Student: A glycine catches my eye, lying in a short loop between helices, with no side chain to shield its backbone and a run of glutamates just beyond. It belongs to our target, a MazZ domain-containing dATP/dGTP diphosphohydrolase from Bacteroidota.

The target sequence is: MDIIALEKERLEWSLRTFTEATPMGSLQKAKEEIREIEEDITKNIKNPVEYADAIMCIFDVAARMGISAEEVMIAYEEKLTINMKRTWKKNSNNSYSHIKS

The starting binder is an antibody Fv: VH: EVQLQESGPSLVKPSQTLSLTCSVTGDSVTDKSWSWIRKFPGNKLEYMGYILASGRTFYHPSLKSRISITRDTSKNQYYLQLNSVTTEDTATYYCASLRGDVWGAGTTVTVSS VL: DIVLTQSPATLSVTPGDSVSLSCRASQSVGASLHWYQQKSHESPRLLIKYATQSLSGIPSRFSGSGSGTDFTLSINSVETEDFGMYFCQQSYSPPYTFGGGTKLEIK

The two are predicted to dock like this:
């Protein structure tokens, strides 16, 4: 079962279950899941469930904004390809930013 | 700014292969995703297929046995190849960015004996 | 394939009139419905993306509405430069498809 098929199933269930959910509501949930991931990193806890929760929230935001999971994954592939061609520099917080050339 | 220009034959005989070139300026052909779209007599538009920045392609199922979209990074071009054409392939052919914000001027191709 | 049905096929108006063009999808396309204009001897021009989003350089008299299966392009106070073909296109799911078009012509 691929991610597009899983997302179709999740969205159908979510729409009939959470009839008053909004894109902004799902985004607030995504922020909560990201904070939980941050806490796990601080405590060196390995828990894939928190990452799945965050991913589901982000897909739900897109879906409720009317953007299909298939569209998101096409954009994902495009961005990945572009980013692999860029030159990157390390930031002081150990993240990376691309160098405009 | 990104610009697209189609080139190729204006007349192709039935059963032959239609080959079109889209020349891309203002960006690298491998930094974006590109489409071929055609407009039939009678103003019907068909989204024929696309090539993603990754090089992966998608083709309209009705054309899948006959269509190929490729690109050449060194020439900064991408291509349409349509095999075994019939008079029903007579159309104006456009190259365009995947999301339709940039289009070529179009090239009219007639399939006729 | 997702079929997009545009109506009316032809719309005859006088400059200054306000008009609405319809696009109906055979199944939901969410908000992934885009509107194009094509004037004689020109390439298509993207007017509205994602049902409602304006683009830089497009006159404000063009607006879009709808989601799911029913979409509308509105032109407030049609100008002579607006006559031509209008197409909707969905990007919700491949194969991407266009509607049959609405011809906007002078009455």
């Amino acid at each position: 079962m691929d991610i597009i098929a899983l997302e179709k199933e999740r969205l159908e269930w979510s729409l009939r279950t959470f009839t008053e959910a909004t894109p902004m509501g799902s985004l607030q949930k995504a922020k909560e899941e990201i904070r939980e991931i941050e806490e796990d990193i601080t405590k060196n806890i390995k828990n894939p469930v928190e990452y799945a929760d965050a991913i589901m929230c982000i897909f739900d935001v897109a879906a409720r904004m009317g953007i299909s999971a298939e569209e998101v994954m096409i954009a994902y592939e495009e961005k990945l390809t572009i980013n692999m061609k860029r030159t990157w520099k390390k930031n002081s917080n150990n993240s990376y930013s691309h160098i405009k050339s | 700014e990104v610009q697209l220009q189609e080139s190729g034959p204006s007349l192709v005989k039935p059963s032959q292969t239609l080959s079109l070139t889209c020349s891309v300026t203002g960006d690298s052909v491998t930094d974006k995703s590109w489409s071929w779209i055609r407009k039939f007599p009678g103003n019907k538009l068909e989204y024929m297929g696309y090539i993603l920045a990754s090089g992966r392609t998608f083709y309209h199922p009705s054309l899948k046995s006959r269509i190929s979209i490729t690109r050449d990074t060194s020439k900064n071009q991408y291509y349409l190849q349509l095999n075994s054409v019939t008079t029903e392939d007579t159309a104006t052919y456009y190259c365009a960015s995947l999301r339709g914000d940039v289009w070529g001027a179009g090239t009219t191709v007639t399939v006729s004996s | 394939d997702i079929v997009l049905t545009q109506s009316p096929a032809t719309l005859s108006v006088t400059p200054g009139d306000s008009v609405s063009l319809s696009c109906r999808a055979s199944q939901s396309v969410g908000a992934s419905l885009h509107w194009y204009q094509q004037k004689s001897h020109e390439s298509p021009r993207l007017l509205i993306k994602y049902a409602t989003q304006s683009l830089s350089g497009i006159p404000s008299r063009f607006s879009g509405s709808g989601s799911g299966t029913d979409f509308t392009l509105s032109i407030n106070s049609v100008e002579t430069e607006d006559f031509g073909m209008y197409f909707c296109q969905q990007s919700y799911s491949p194969p991407y498809t266009f509607g049959g078009g609405t011809k906007l012509e002078i009455k």

How should I read the numbering and the results?

Tutor: Residues are numbered sequentially along each chain, without an antibody numbering scheme. Binder residues are marked heavy or light, and the rest are the target's, including your glycine, G66. All structures and binding effects here are computed predictions, with no measurements behind them. Each variant is built on the current lead, initially the starting design, and compared with it.

Student: Heavy S54 in CDR-H2 hydrogen-bonds to E77 and rests against it, while light Y96 in CDR-L3 only grazes I74. What happens with heavy S54T and light Y96M together?

Tutor: The pair is disfavored by the calculation, and no reliable binding pose emerges. Threonine keeps the hydroxyl but adds a methyl that might crowd E77, and methionine removes an aromatic ring that might support nearby loops. Either could be responsible.

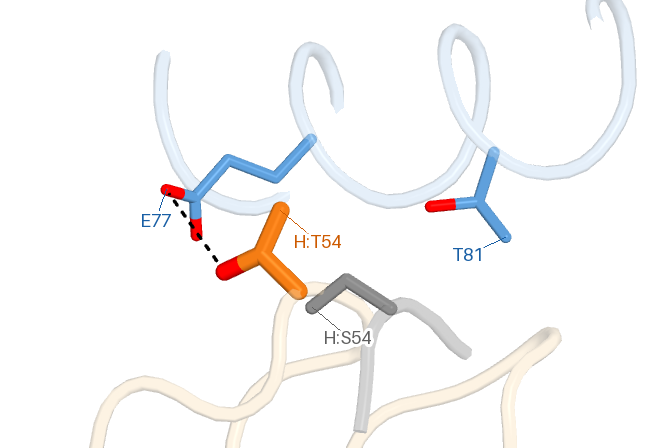
Heavy S54T near E77 and T81, with the old side chain gray, the new one orange and target residues blue. The close-ups each come from a single predicted structure, whose polar contacts are dashed; some don't hold up in repeat predictions, and the text doesn't count them.

Student: Heavy L52 in CDR-H2 brushes I74, E77 and E78, and heavy L98 in CDR-H3 brushes I74 and E78. How about heavy L52F with heavy L98I?

Tutor: The calculation disfavors this variant and cannot place it confidently. A larger ring or a branch nearer the backbone may fit poorly against the helix, but such faint original contacts explain little, and the mutations cannot be separated.

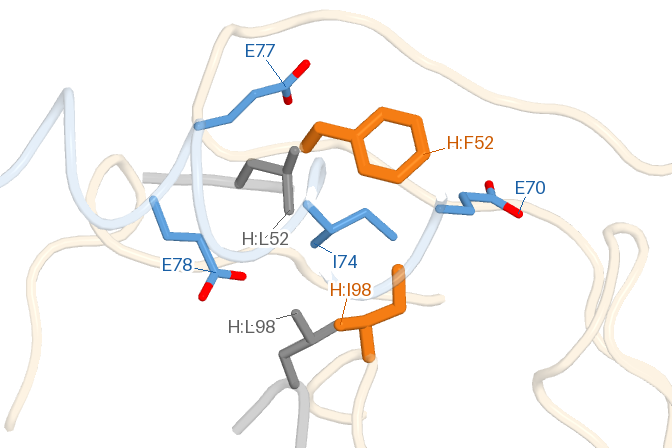
Heavy L52F and heavy L98I with E70, I74, E77 and E78.

Student: In CDR-H1, heavy S33 hydrogen-bonds to E78. What does heavy S33D do?

Tutor: It is disfavored, leaving the arrangement of the complex uncertain. Serine can donate a hydrogen bond to glutamate, whereas ionized aspartate cannot. Bringing like charges together probably adds to the cost.

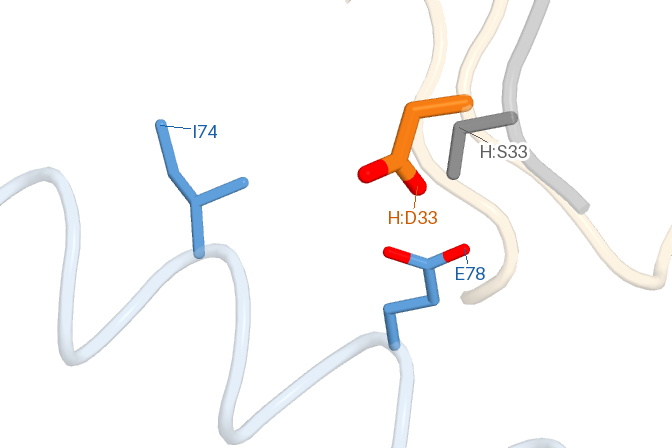
Heavy S33D beside I74 and E78.

Student: Light G30 in CDR-L1 makes only glancing contact with G66. And if the mutation is light G30V?

Tutor: Valine is disfavored there, with no dependable pose. That slight contact does not explain the result. Perhaps the binder loop needs a backbone shape that glycine adopts easily, or there is too little room for a branched side chain.

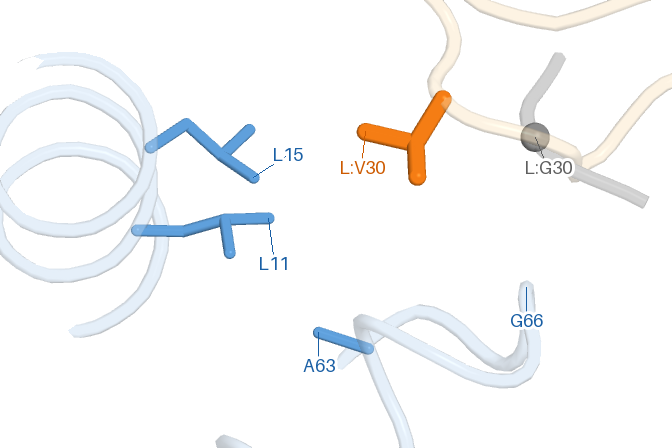
Light G30V with L11, L15, A63 and G66.

Student: Further along that loop, light S32 hydrogen-bonds to both the G66 backbone and E71. How does light S32H fare?

Tutor: The calculation disfavors it and settles on no clear binding geometry. Histidine can form hydrogen bonds too, but its ring is probably too large to put them where the small serine hydroxyl does.

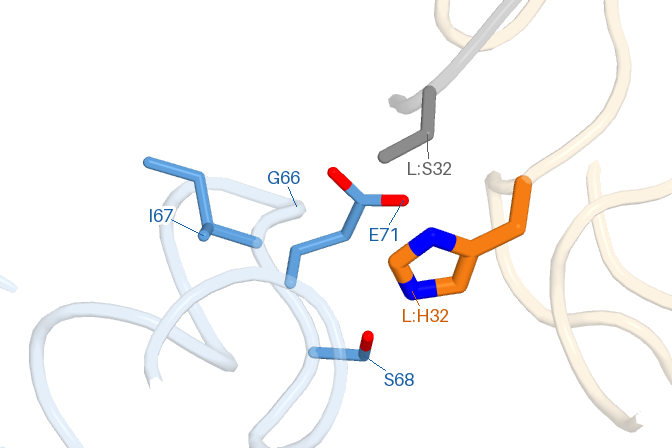
Light S32H near G66, I67, S68 and E71.

Student: Heavy R99 in CDR-H3 forms a salt bridge with E78. What comes of heavy R99N?

Tutor: This mutation is disfavored, and the modelled docking becomes unreliable. Asparagine is polar, but shorter and neutral, so it probably lacks both the reach and the charge to replace arginine.

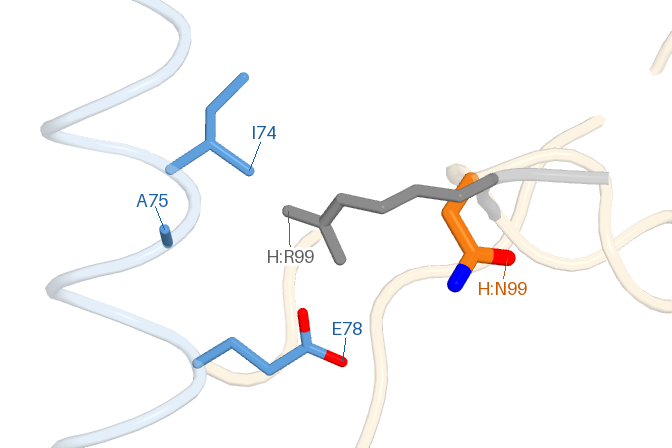
Heavy R99N with I74, A75 and E78.

Student: Back at light S32, with its bonds to G66 and E71, what about light S32I?

Tutor: Isoleucine is also disfavored, again without a trustworthy pose. Its side chain cannot hydrogen-bond at all. With both a polar and a nonpolar larger residue faring worse, I infer that this spot suits something small with a hydroxyl.

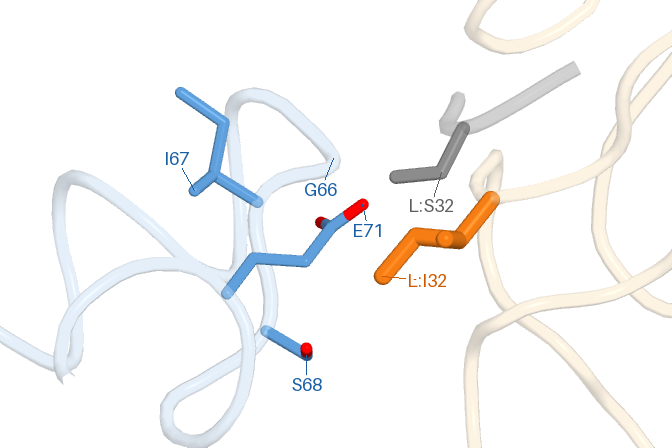
Light S32I alongside G66, I67, S68 and E71.

Student: Heavy R56 in CDR-H2 makes a salt bridge to E77, as heavy R99 does to E78. Suppose we combine heavy R56T and heavy R99V?

Tutor: The combination is disfavored by the calculation, which finds no convincing placement. Removing positive charge opposite neighboring glutamates is the likely cause. Since changing heavy R99 alone can give the same outcome, this does not establish how much heavy R56 matters.

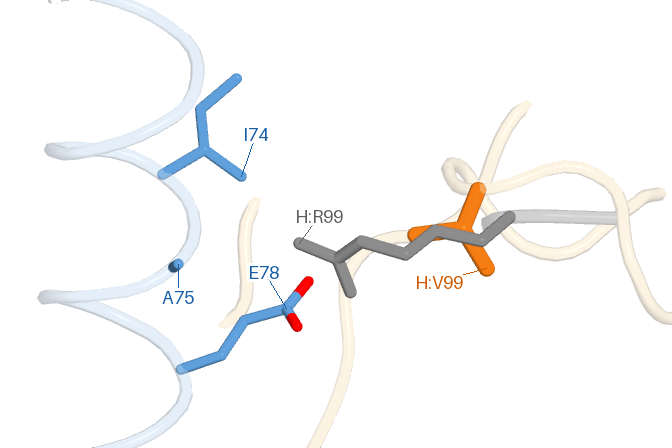
Heavy R99V near I74, A75 and E78.

Student: And heavy R99Y by itself, replacing that same salt bridge partner of E78?

Tutor: The calculation disfavors tyrosine as well, and its pose is unresolved. It offers length and a hydroxyl, but no charge. Asparagine, valine and tyrosine differ widely in shape and are all neutral, which suggests that E78 wants a positive partner here.

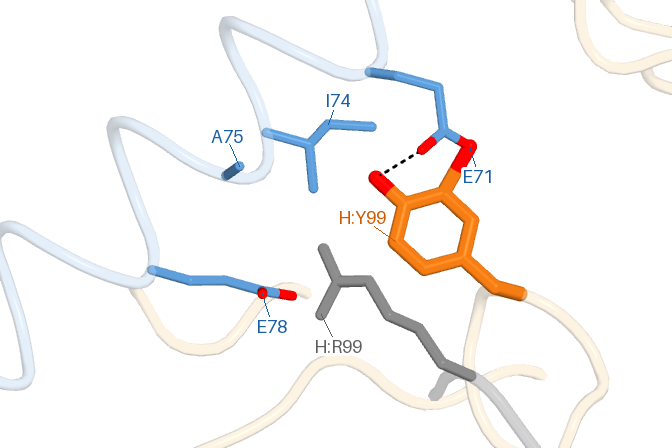
Heavy R99Y with E71, I74, A75 and E78.

Student: Heavy A53 in CDR-H2 sits against T81. What is the prediction for heavy A53N?

Tutor: It is favored by the calculation and becomes the current lead. The asparagine keeps the T81 contact, also leans on E78, and hydrogen-bonds to the E78 backbone. The gain plausibly comes from an amide reaching a polar group that alanine's methyl cannot use.

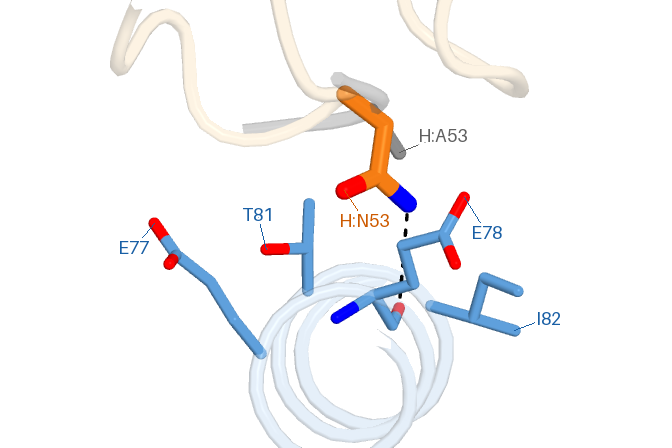
Heavy A53N among E77, E78, T81 and I82.

Student: Light T52 in CDR-L2 has no persistent contact with the target. Does light T52S make a difference?

Tutor: The calculation is essentially indifferent, so the lead keeps threonine. Serine makes no lasting contact either, and losing a methyl away from the interface presumably matters little.

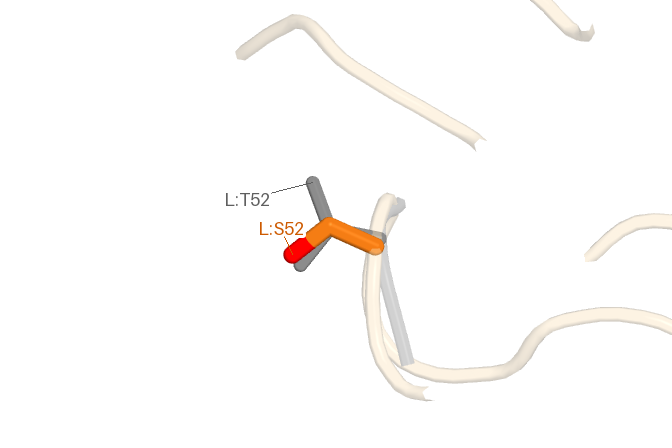
Light T52S, with no target residue close enough to be drawn.

Student: Light S93 in CDR-L3 hydrogen-bonds to E70. What about light S93T?

Tutor: It comes out about level with the current lead and is not kept. Threonine makes the same bond to E70, so the shared hydroxyl seems to do the work, with no evident benefit from the methyl.

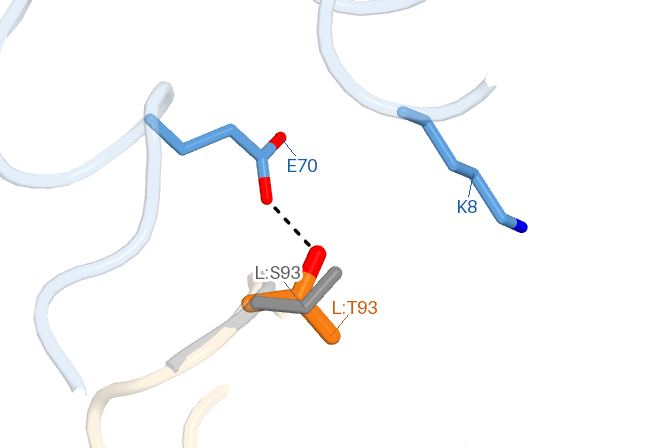
Light S93T near K8 and E70.

Student: In CDR-L2, light Y50 hydrogen-bonds to E71. How does light Y50R compare?

Tutor: The calculation favors it, and it joins heavy A53N in the current lead. The hydrogen bond gives way to a salt bridge with E71. Arginine can still donate hydrogen bonds, and its positive charge probably suits this acidic surface better than a neutral phenol.

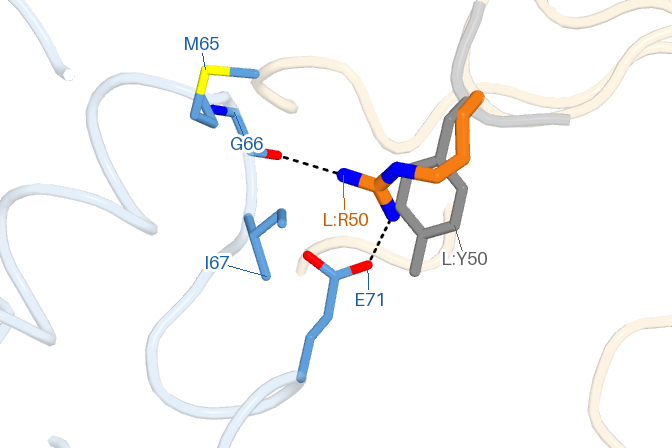
Light Y50R with M65, G66, I67 and E71.

Student: Heavy T30 in CDR-H1 hydrogen-bonds to K85 through both its backbone and its side chain. What follows from heavy T30S?

Tutor: There is no appreciable change in the prediction, and threonine stays. Serine retains the backbone bond but loses the side-chain one, suggesting that the latter contributes little. Heavy D31 next door already supplies K85 with a salt bridge.

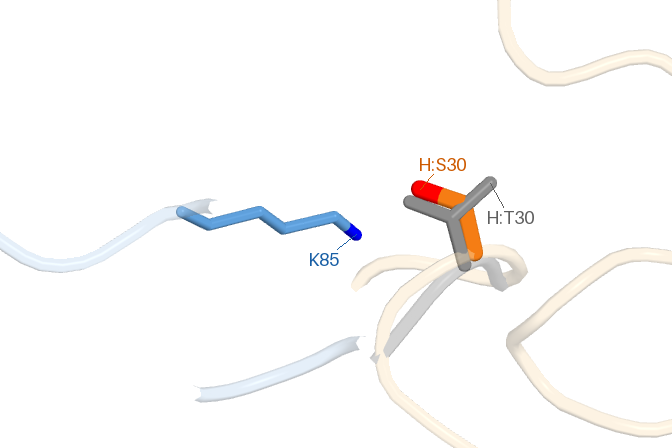
Heavy T30S beside K85.

Student: Light Y92 in CDR-L3 lies against S68 and hydrogen-bonds to it through its own backbone. And light Y92H?

Tutor: It is neither favored nor disfavored, so the lead is unchanged. Histidine preserves both interactions with S68, although the bond from light S93 to E70 disappears. A backbone bond can survive a side-chain swap, and the smaller ring apparently covers S68 adequately.

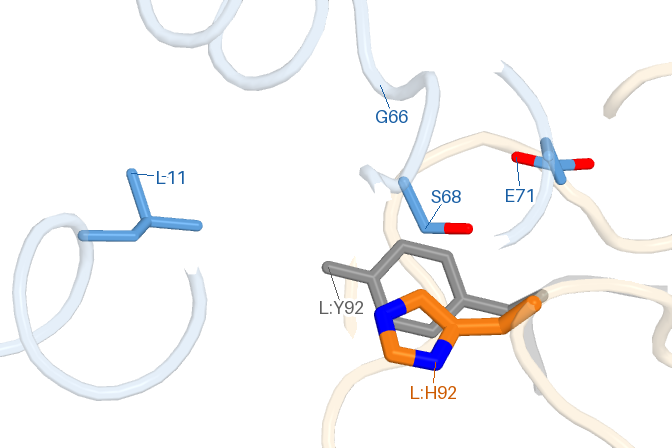
Light Y92H with L11, G66, S68 and E71.

Student: Light A31 in CDR-L1 nestles against G66, with a hydrogen bond between their backbones, and light P94 in CDR-L3 rests on E70. What do light A31K and light P94T do together?

Tutor: This pair is favored by the calculation, and both mutations are carried forward. Lysine keeps the same contacts with G66 and gains no salt bridge. Threonine still touches E70 and now hydrogen-bonds to it through backbone and side chain, while light S93 loses its bond to E70. Proline has neither a backbone NH nor a hydroxyl, so those new bonds are a plausible explanation. Lysine's charge might help too, and neither mutation can be credited alone.

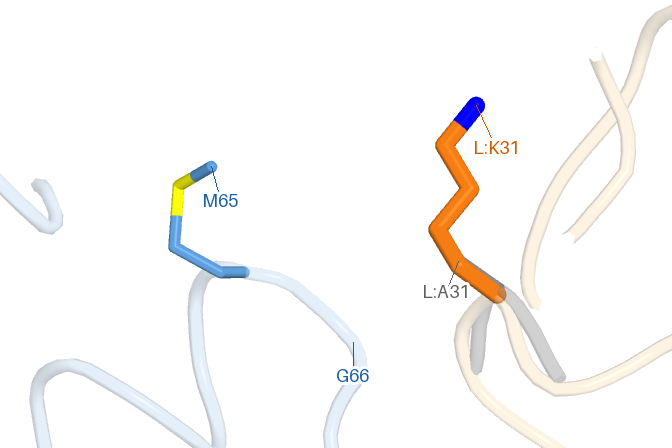
Light A31K near M65 and G66.

Student: Which design comes out best overall?

Tutor: The one carrying heavy A53N with light A31K, Y50R and P94T. The calculation favors it over the start by a large margin, and its interface is confidently predicted. In that model, light R50 also hydrogen-bonds to the G66 backbone, and heavy L52 and R56 lie against E77.

Its sequence is: VH: EVQLQESGPSLVKPSQTLSLTCSVTGDSVTDKSWSWIRKFPGNKLEYMGYILNSGRTFYHPSLKSRISITRDTSKNQYYLQLNSVTTEDTATYYCASLRGDVWGAGTTVTVSS VL: DIVLTQSPATLSVTPGDSVSLSCRASQSVGKSLHWYQQKSHESPRLLIKRATQSLSGIPSRFSGSGSGTDFTLSINSVETEDFGMYFCQQSYSTPYTFGGGTKLEIK

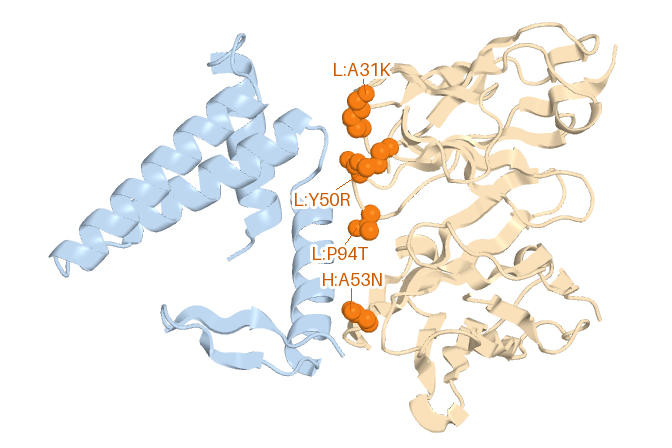
The whole final complex, with the target pale blue, the binder pale orange and side chains that differ from the start as orange spheres.

Student: So what does this target want from a binder?

Tutor: The predictions favor positive charges and hydrogen-bond donors facing its glutamates. On the heavy chain, that means arginine at 99 and serine at 33 for E78, plus asparagine at 53 to reach the E78 backbone and touch T81. Heavy S54 and R56 serve E77, though neither is tested alone, and heavy D31 and the backbone of heavy T30 meet K85.

On the light chain, they favor arginine at 50 for E71, which light S91 also contacts, and a small serine at 32 to link E71 with G66. The backbones of light 31 and 92 hold G66 and S68 and tolerate some side-chain variation. Light T94 supplies donors to E70, and is favored in combination with light K31.

The predictions argue against an acid at heavy 33, neutral replacements at heavy 99, and added bulk at light 30 or 32. They also disfavor the paired swaps at heavy 52 and 98, and at heavy 54 and light 96, so even chemically mild changes deserve caution.